The target is the hydrogenase maturation factor HypA.

Target sequence: MHELSLCDDLLGQVLALGRQHQARSIVGITVHVGGLSGVEPMLLATAFEICRVGTLAEQARLVLEPIPVRVHCNHCGIESETPNNHLQCPVCQSPDTDMVSGDELILARVELDTACV

Starting minibinder: SAIGIEIVVFRFFIDGNEIDVVLLIIRDGDKEPRYKAFIEINGKQYPQIELTEDEYYALEDFLKILQQ

Nothing here rests on a binding measurement; every structure and every effect is a prediction.

The first step is p.Glu40Lys, in the binder's third strand, and the modelled interaction gets stronger. Glu40 has no consistent partner on the target, and the lysine only grazes Gln13 in a target helix. Elsewhere, binder Val9 comes to rest against target Ile106. Exchanging a negative charge for a positive one may suit the surroundings, or the benefit may come through Val9, but so faint a contact at the mutated site cannot settle the matter. The Lys40 variant becomes the running best.

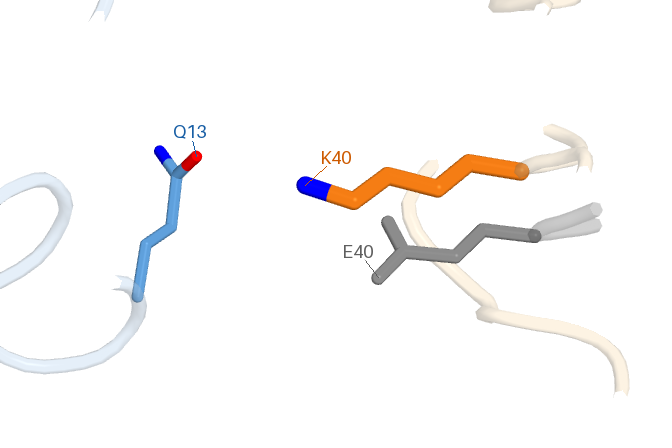
The p.Glu40Lys site, with the old side chain in gray, the new one in orange and target Gln13 in blue. Dashes in these pictures mark polar contacts in a single prediction; the text counts only contacts that most of the models share.

With p.Ile5Tyr/p.Ile26Arg, the modelled interaction becomes much weaker. Ile5, in the binder's first strand, lies against target Leu17 and Leu112 while its backbone hydrogen bonds to that of Val110. Ile26, in the second strand, leans on target His21. With both replaced, the binder can no longer be placed reliably, so there are no new contacts to read. A bulky phenol and a long charged side chain could each disturb this packing, and the pair alone cannot tell us which does. Neither mutation is kept.

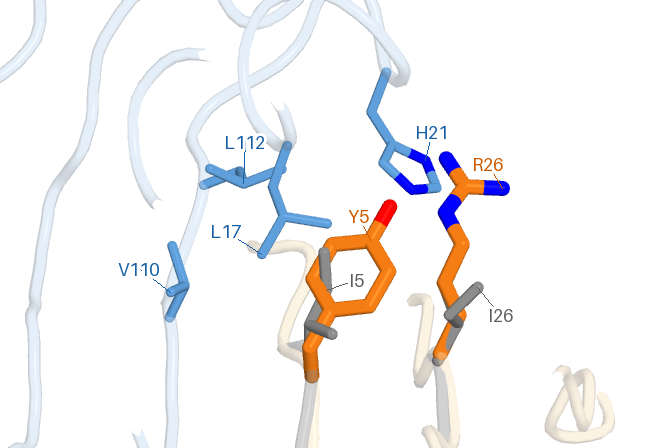
The p.Ile5Tyr/p.Ile26Arg variant laid onto the earlier pose, beside target Leu17, His21, Val110 and Leu112.

In a binder loop, p.Gln48Leu weakens the modelled interaction sharply. The glutamine hydrogen bonds to target Gln20, whereas leucine, similar in size but without an amide, merely brushes it. Binder Val9 also loses its contact with target Ile106. I take this to mean that Gln20 is better served by a polar partner than by a hydrocarbon, and Gln48 stays.

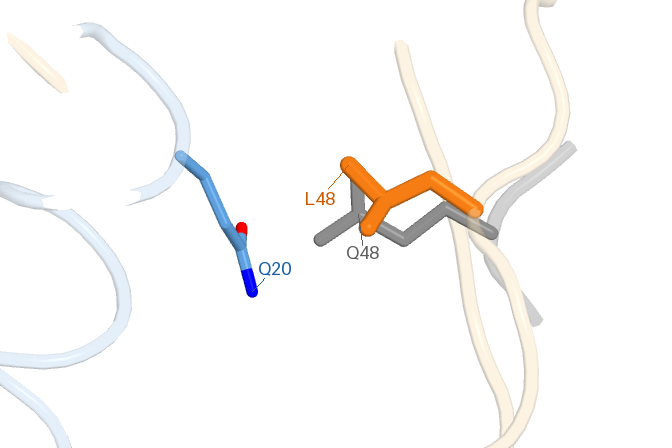
The p.Gln48Leu mutation next to target Gln20.

The next step, p.Ile3Met/p.Ile7Tyr, leaves the modelled interaction far weaker than that of the running best. Both isoleucines belong to the binder's first strand, which pairs with a target strand as in a β-sheet. Ile3 makes a backbone hydrogen bond with target Leu112 and nestles against Leu112 and Thr114; Ile7 bonds to the backbone of target Ala108 and covers Leu107 and Ala108. The variant has no dependable position on the target. Losing two β-branched residues, which favor an extended backbone, may undermine the pairing, though the blame cannot be divided between them. Both isoleucines remain.

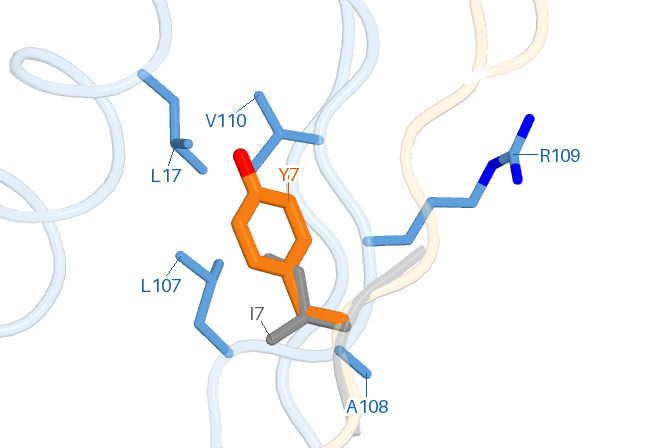
The p.Ile7Tyr mutation, with the variant laid onto the earlier pose, near target Leu17 and Leu107 through Val110.

Back in the loop, p.Gln48Ile makes the modelled interaction much weaker. The hydrogen bond to target Gln20 disappears, and the isoleucine finds nothing lasting in its place. Leucine and isoleucine branch differently yet fare alike, which points to the missing amide as their shared problem. The running best is unchanged.

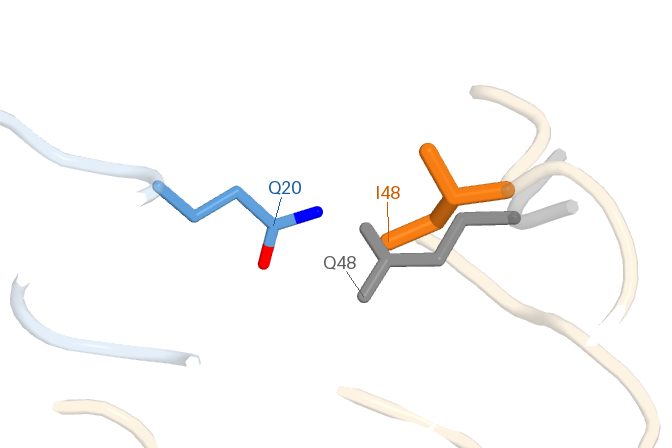
The p.Gln48Ile mutation with target Gln20.

Taken alone, p.Ile5Tyr gives a far weaker modelled interaction. Where the isoleucine sits between Leu17 of the target helix and Leu112 of the target strand, the tyrosine variant has no well-defined binding mode. This mutation is therefore enough to do serious harm without any change at binder position 26. The likely reason is that a rigid ring tipped with a hydroxyl is too large for a space lined by leucines, right beside the backbone pairing with target Val110. Ile5 is retained.

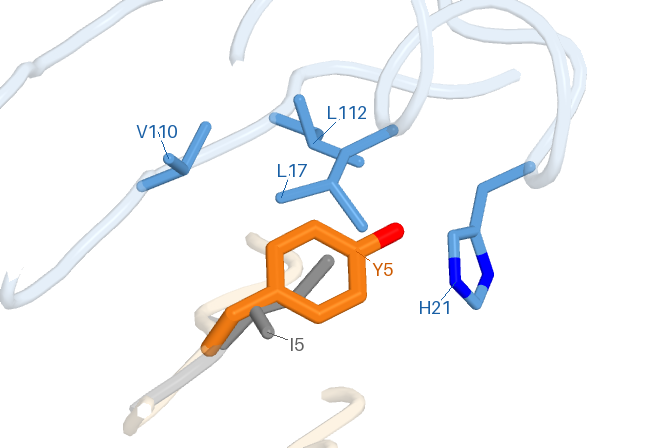
The p.Ile5Tyr variant superposed on the earlier pose, with target Leu17, His21, Val110 and Leu112.

Farther along the first strand comes p.Val9Lys, and the modelled interaction weakens. Valine makes a hydrophobic contact with target Ile106, while lysine holds on to no target residue. A flexible, charged side chain presumably prefers solvent to this nonpolar surface. The penalty is smaller than at binder position 5, consistent with a supporting contact, and Val9 is kept.

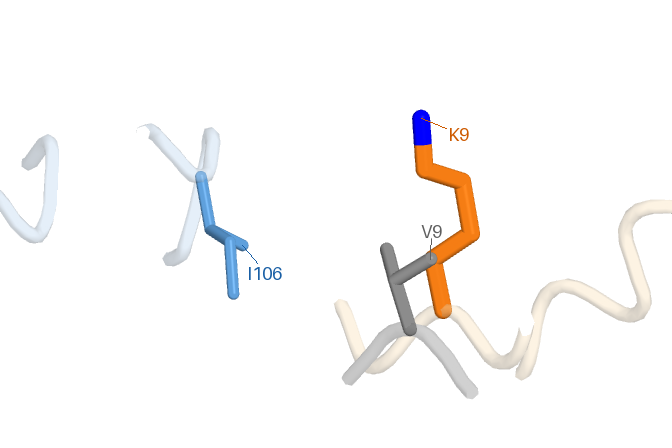
The p.Val9Lys mutation beside target Ile106.

When p.Ile26Arg is made by itself, the modelled interaction gets much weaker. Isoleucine offers target His21 a compact nonpolar surface; with arginine there, the binder's placement becomes uncertain. Each half of the earlier pair at positions 5 and 26 is thus damaging on its own. Arginine may be too long for this spot, or its charge too costly to shield from water, but without a trustworthy structure both ideas are conjecture. The running best keeps Ile26.

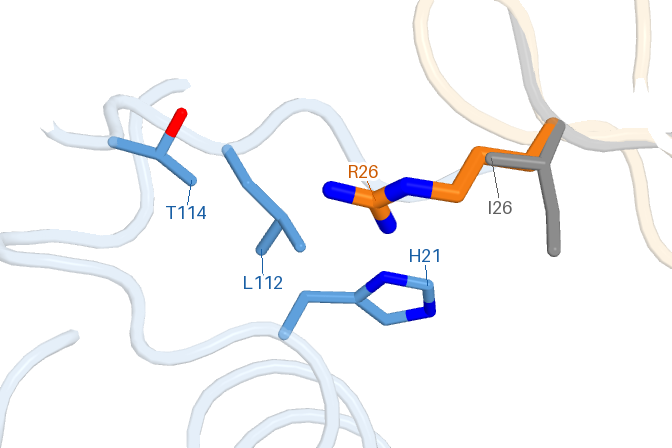
The p.Ile26Arg variant laid onto the earlier pose, near target His21, Leu112 and Thr114.

The step p.Gln48Pro yields a weaker modelled interaction. Proline gives up the hydrogen bond to target Gln20 and makes no stable contact of its own. Along the first strand, binder Ile5 picks up target His21 while binder Val9 lets go of target Ile106. The loss is milder than with leucine or isoleucine, a difference the contacts do not clearly explain. The proline is not carried forward.

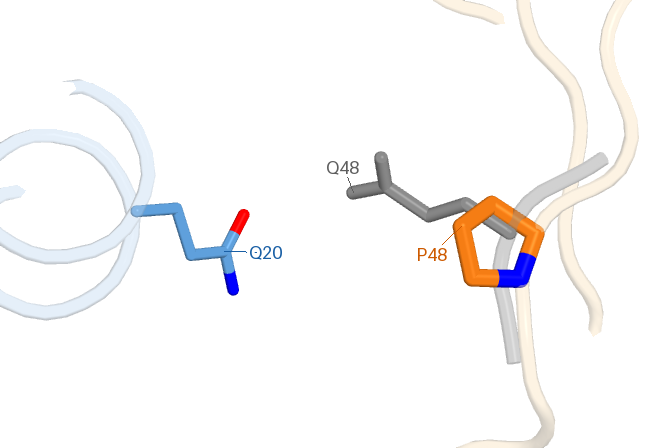
The p.Gln48Pro mutation and target Gln20.

Near the binder's amino terminus, p.Ala2Arg strengthens the modelled interaction. Alanine hardly reaches target Leu112. Arginine extends across target Val27 and Glu111 and forms a salt bridge with the glutamate. Both parts of the side chain appear useful, the methylene groups for packing and the guanidinium for pairing with the acid. Unlike the arginine at binder position 26, this one replaces a residue that has little contact to lose. Arg2 joins Lys40 in the running best.

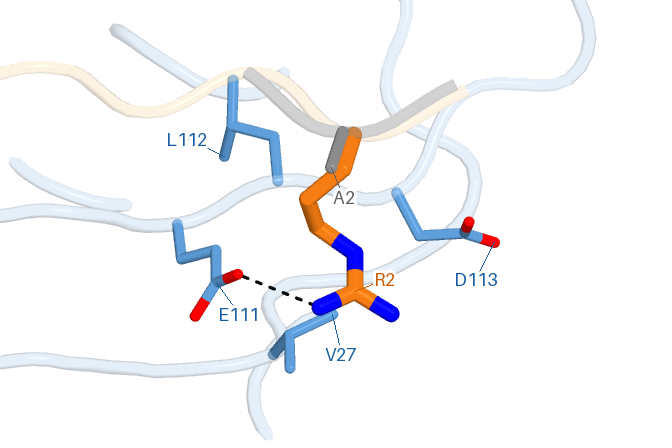
The p.Ala2Arg mutation among target Val27, Glu111, Leu112 and Asp113.

Next door, p.Ser1Leu makes the modelled interaction far weaker. Serine pairs through its backbone with target Thr114 and also hydrogen bonds to the backbone of target Cys116. Leucine preserves the Thr114 pairing but loses the bond to Cys116. Binder Ile3 also stops packing against target Leu112, although binder Ile5 gains target His21. A small polar residue seems to secure this end of the strand in a way that a larger hydrophobic one does not, and Ser1 stays.

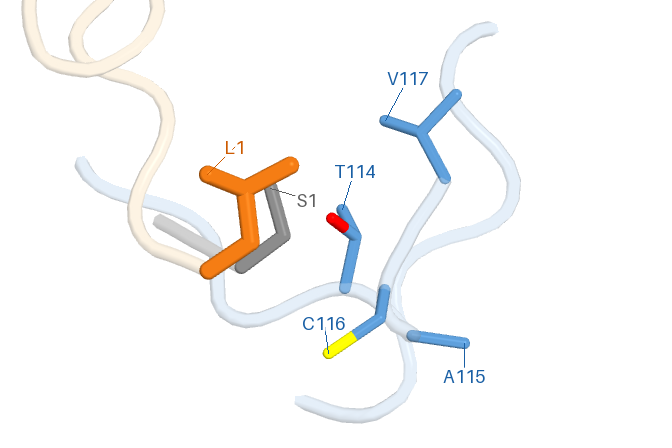
The p.Ser1Leu mutation alongside target Thr114, Ala115, Cys116 and Val117.

Combining p.Ile7Thr/p.Ile26Leu greatly weakens the modelled interaction. Binder Thr7 keeps the backbone pairing with target Ala108 and adds a hydrogen bond to the backbone of Leu107, but the isoleucine's packing against those residues is gone. Binder Leu26 still meets target His21, while binder Ile3 loses its side-chain contact with target Leu112. I suspect the reduced hydrophobic surface at position 7, since the contacts change more there, but neither mutation is tested alone. Both are set aside.

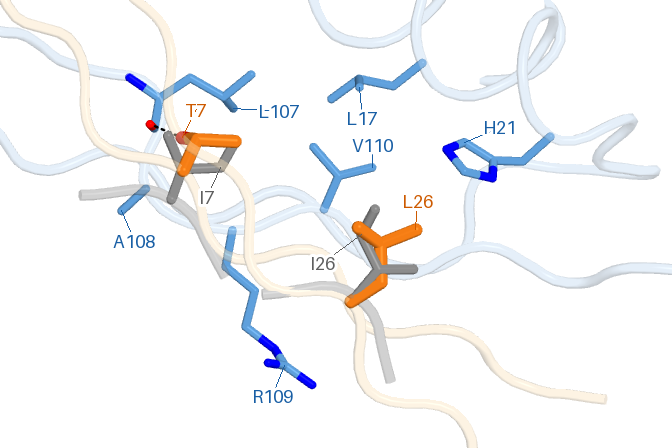
The p.Ile7Thr/p.Ile26Leu pair with target Leu17, His21 and Leu107 through Val110.

With p.Ile5Trp, the modelled interaction is much weaker. The isoleucine's fit against target Leu17 and Leu112 gives way to a complex with no reliable arrangement. Tryptophan and tyrosine behave alike here, which suggests that aromatic bulk, more than the tyrosine hydroxyl, is what this site cannot accommodate. The running best stands.

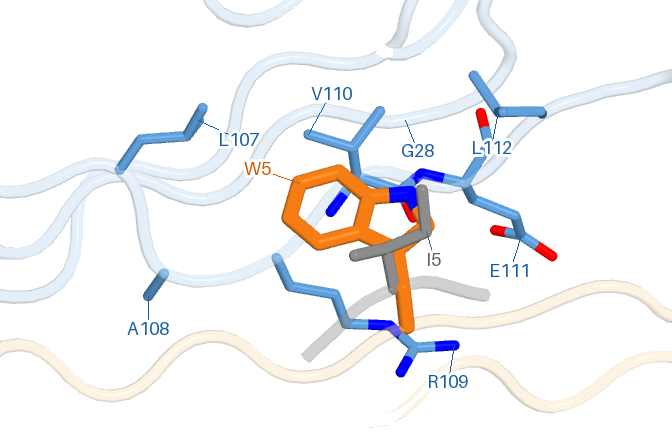
The p.Ile5Trp variant superposed on the earlier pose, with target Gly28 and Leu107 through Leu112.

Two residues along, p.Ile7Trp weakens the modelled interaction. The indole retains the isoleucine's contacts with target Leu107 and Ala108 and spreads onto Leu17, Arg109 and Val110, with the backbone bond to Ala108 intact. Binder Glu6 also settles against target Arg109. However, binder Ile26 parts from target His21, and binder Gln48 loses its hydrogen bond to target Gln20. The large ring may wedge the binder away from that part of the helix, so that broader local packing comes at a greater cost elsewhere. Ile7 is kept.

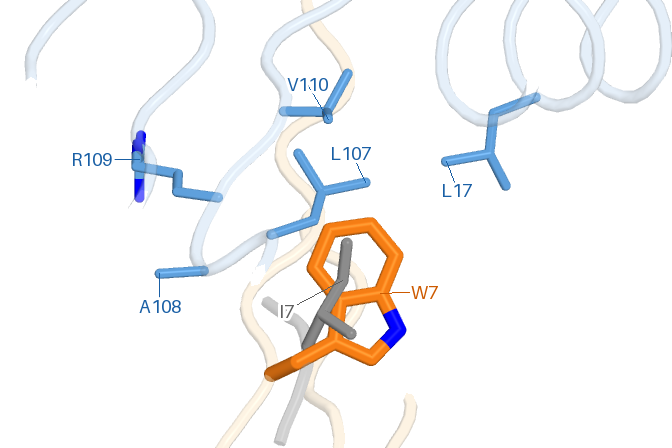
The p.Ile7Trp mutation against target Leu17, Leu107, Ala108, Arg109 and Val110.

The mutation p.Gln48Pro returns, now with Arg2 present, and the modelled interaction again gets weaker. The hydrogen bond to target Gln20 is lost with nothing to replace it. This time no other contact changes, which makes a cleaner case that the glutamine's bond matters in itself, although proline could also affect the loop's shape. Gln48 remains in the running best.

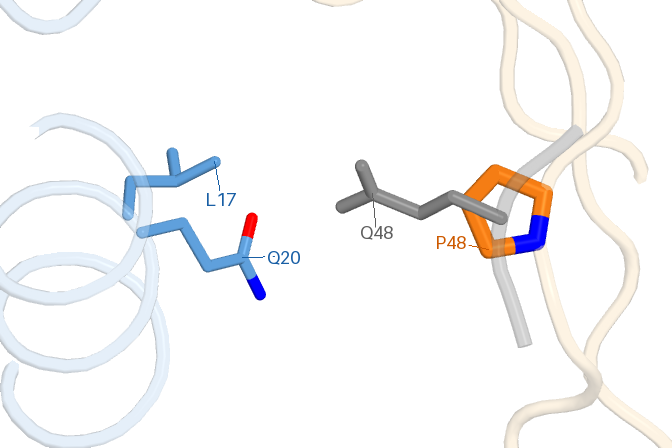
The p.Gln48Pro mutation near target Leu17 and Gln20.

In the middle of the first strand, p.Gly4Thr/p.Glu6Asp makes the modelled interaction stronger. Glycine only skims target Arg109, Val110 and Glu111, whereas threonine supplies a side chain that rests on Arg109. Aspartate maintains the glutamate's salt bridge to that same arginine with a shorter reach. Binder Arg2, meanwhile, ceases to pack against target Glu111. Threonine suits a β-strand better than glycine does, and aspartate has less flexibility to lose on binding, so either or both could account for the gain. The two are carried forward together.

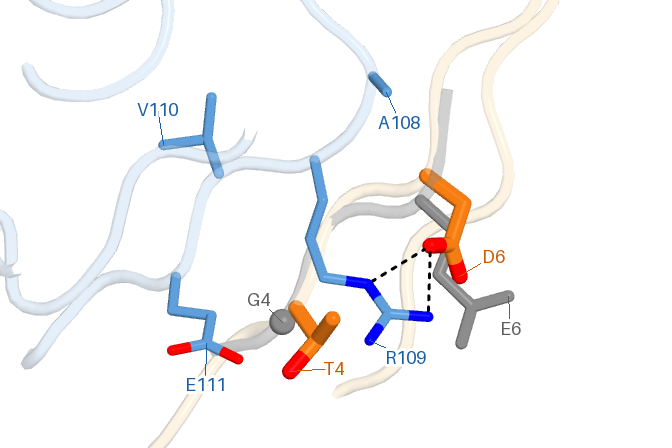
The p.Gly4Thr/p.Glu6Asp pair opposite target Ala108, Arg109, Val110 and Glu111.

The best design of the series carries p.Ala2Arg/p.Gly4Thr/p.Glu6Asp/p.Glu40Lys. Its modelled interaction is much stronger than that of the starting minibinder, and its interface is predicted with confidence.

Final sequence: SRITIDIVVFRFFIDGNEIDVVLLIIRDGDKEPRYKAFIKINGKQYPQIELTEDEYYALEDFLKILQQ

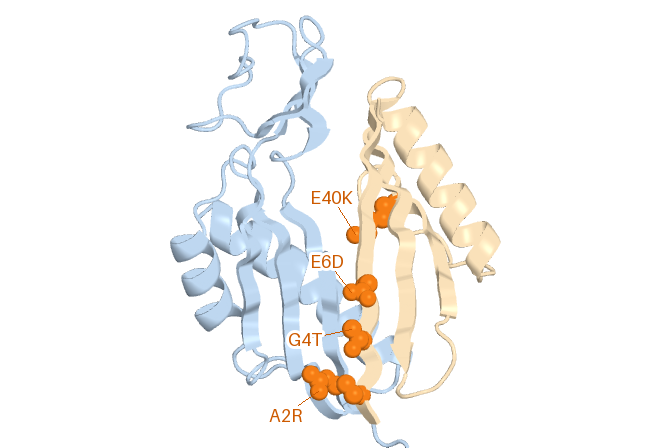
The whole final complex, with the target in pale blue, the binder in pale orange and the side chains that differ from the start as orange spheres.

Against HypA, the predictions favor a binder that lays a strand along the target's own, with the backbones of binder positions 1, 3, 5 and 7 bonded to target Thr114, Leu112, Val110 and Ala108, respectively. One face of that strand does best with compact, branched hydrophobic residues: in the final design Ile3 meets target His21, Leu112 and Thr114, Ile5 meets Leu17, Ile7 meets Leu107 and Ala108, and Val9 meets Ile106. The case for Ile3 is less direct, since it is never changed alone. At the strand's start, a small serine is preferred beside target Cys116.

On the other face, the predictions favor polar and charged side chains, with binder Thr4 and Asp6, supported only as a pair, both engaging target Arg109. Arginine is favored at binder position 2, although in the final design its contact is with target Val27 and the salt bridge to Glu111 is no longer evident. The target helix is best met by binder Ile26 against His21 and a hydrogen-bonding binder Gln48 opposite Gln20, while lysine is preferred to glutamate at binder position 40 for reasons that remain unclear.

The binder changes to avoid, on these predictions, are large aromatics at position 5, tryptophan at 7, arginine at 26, lysine at 9, leucine at 1 and nonpolar replacements at 48. Added bulk is favored where a very small residue leaves target surface unused, as at position 2, and disfavored where it costs an existing hydrogen bond or crowds a side chain that already fits.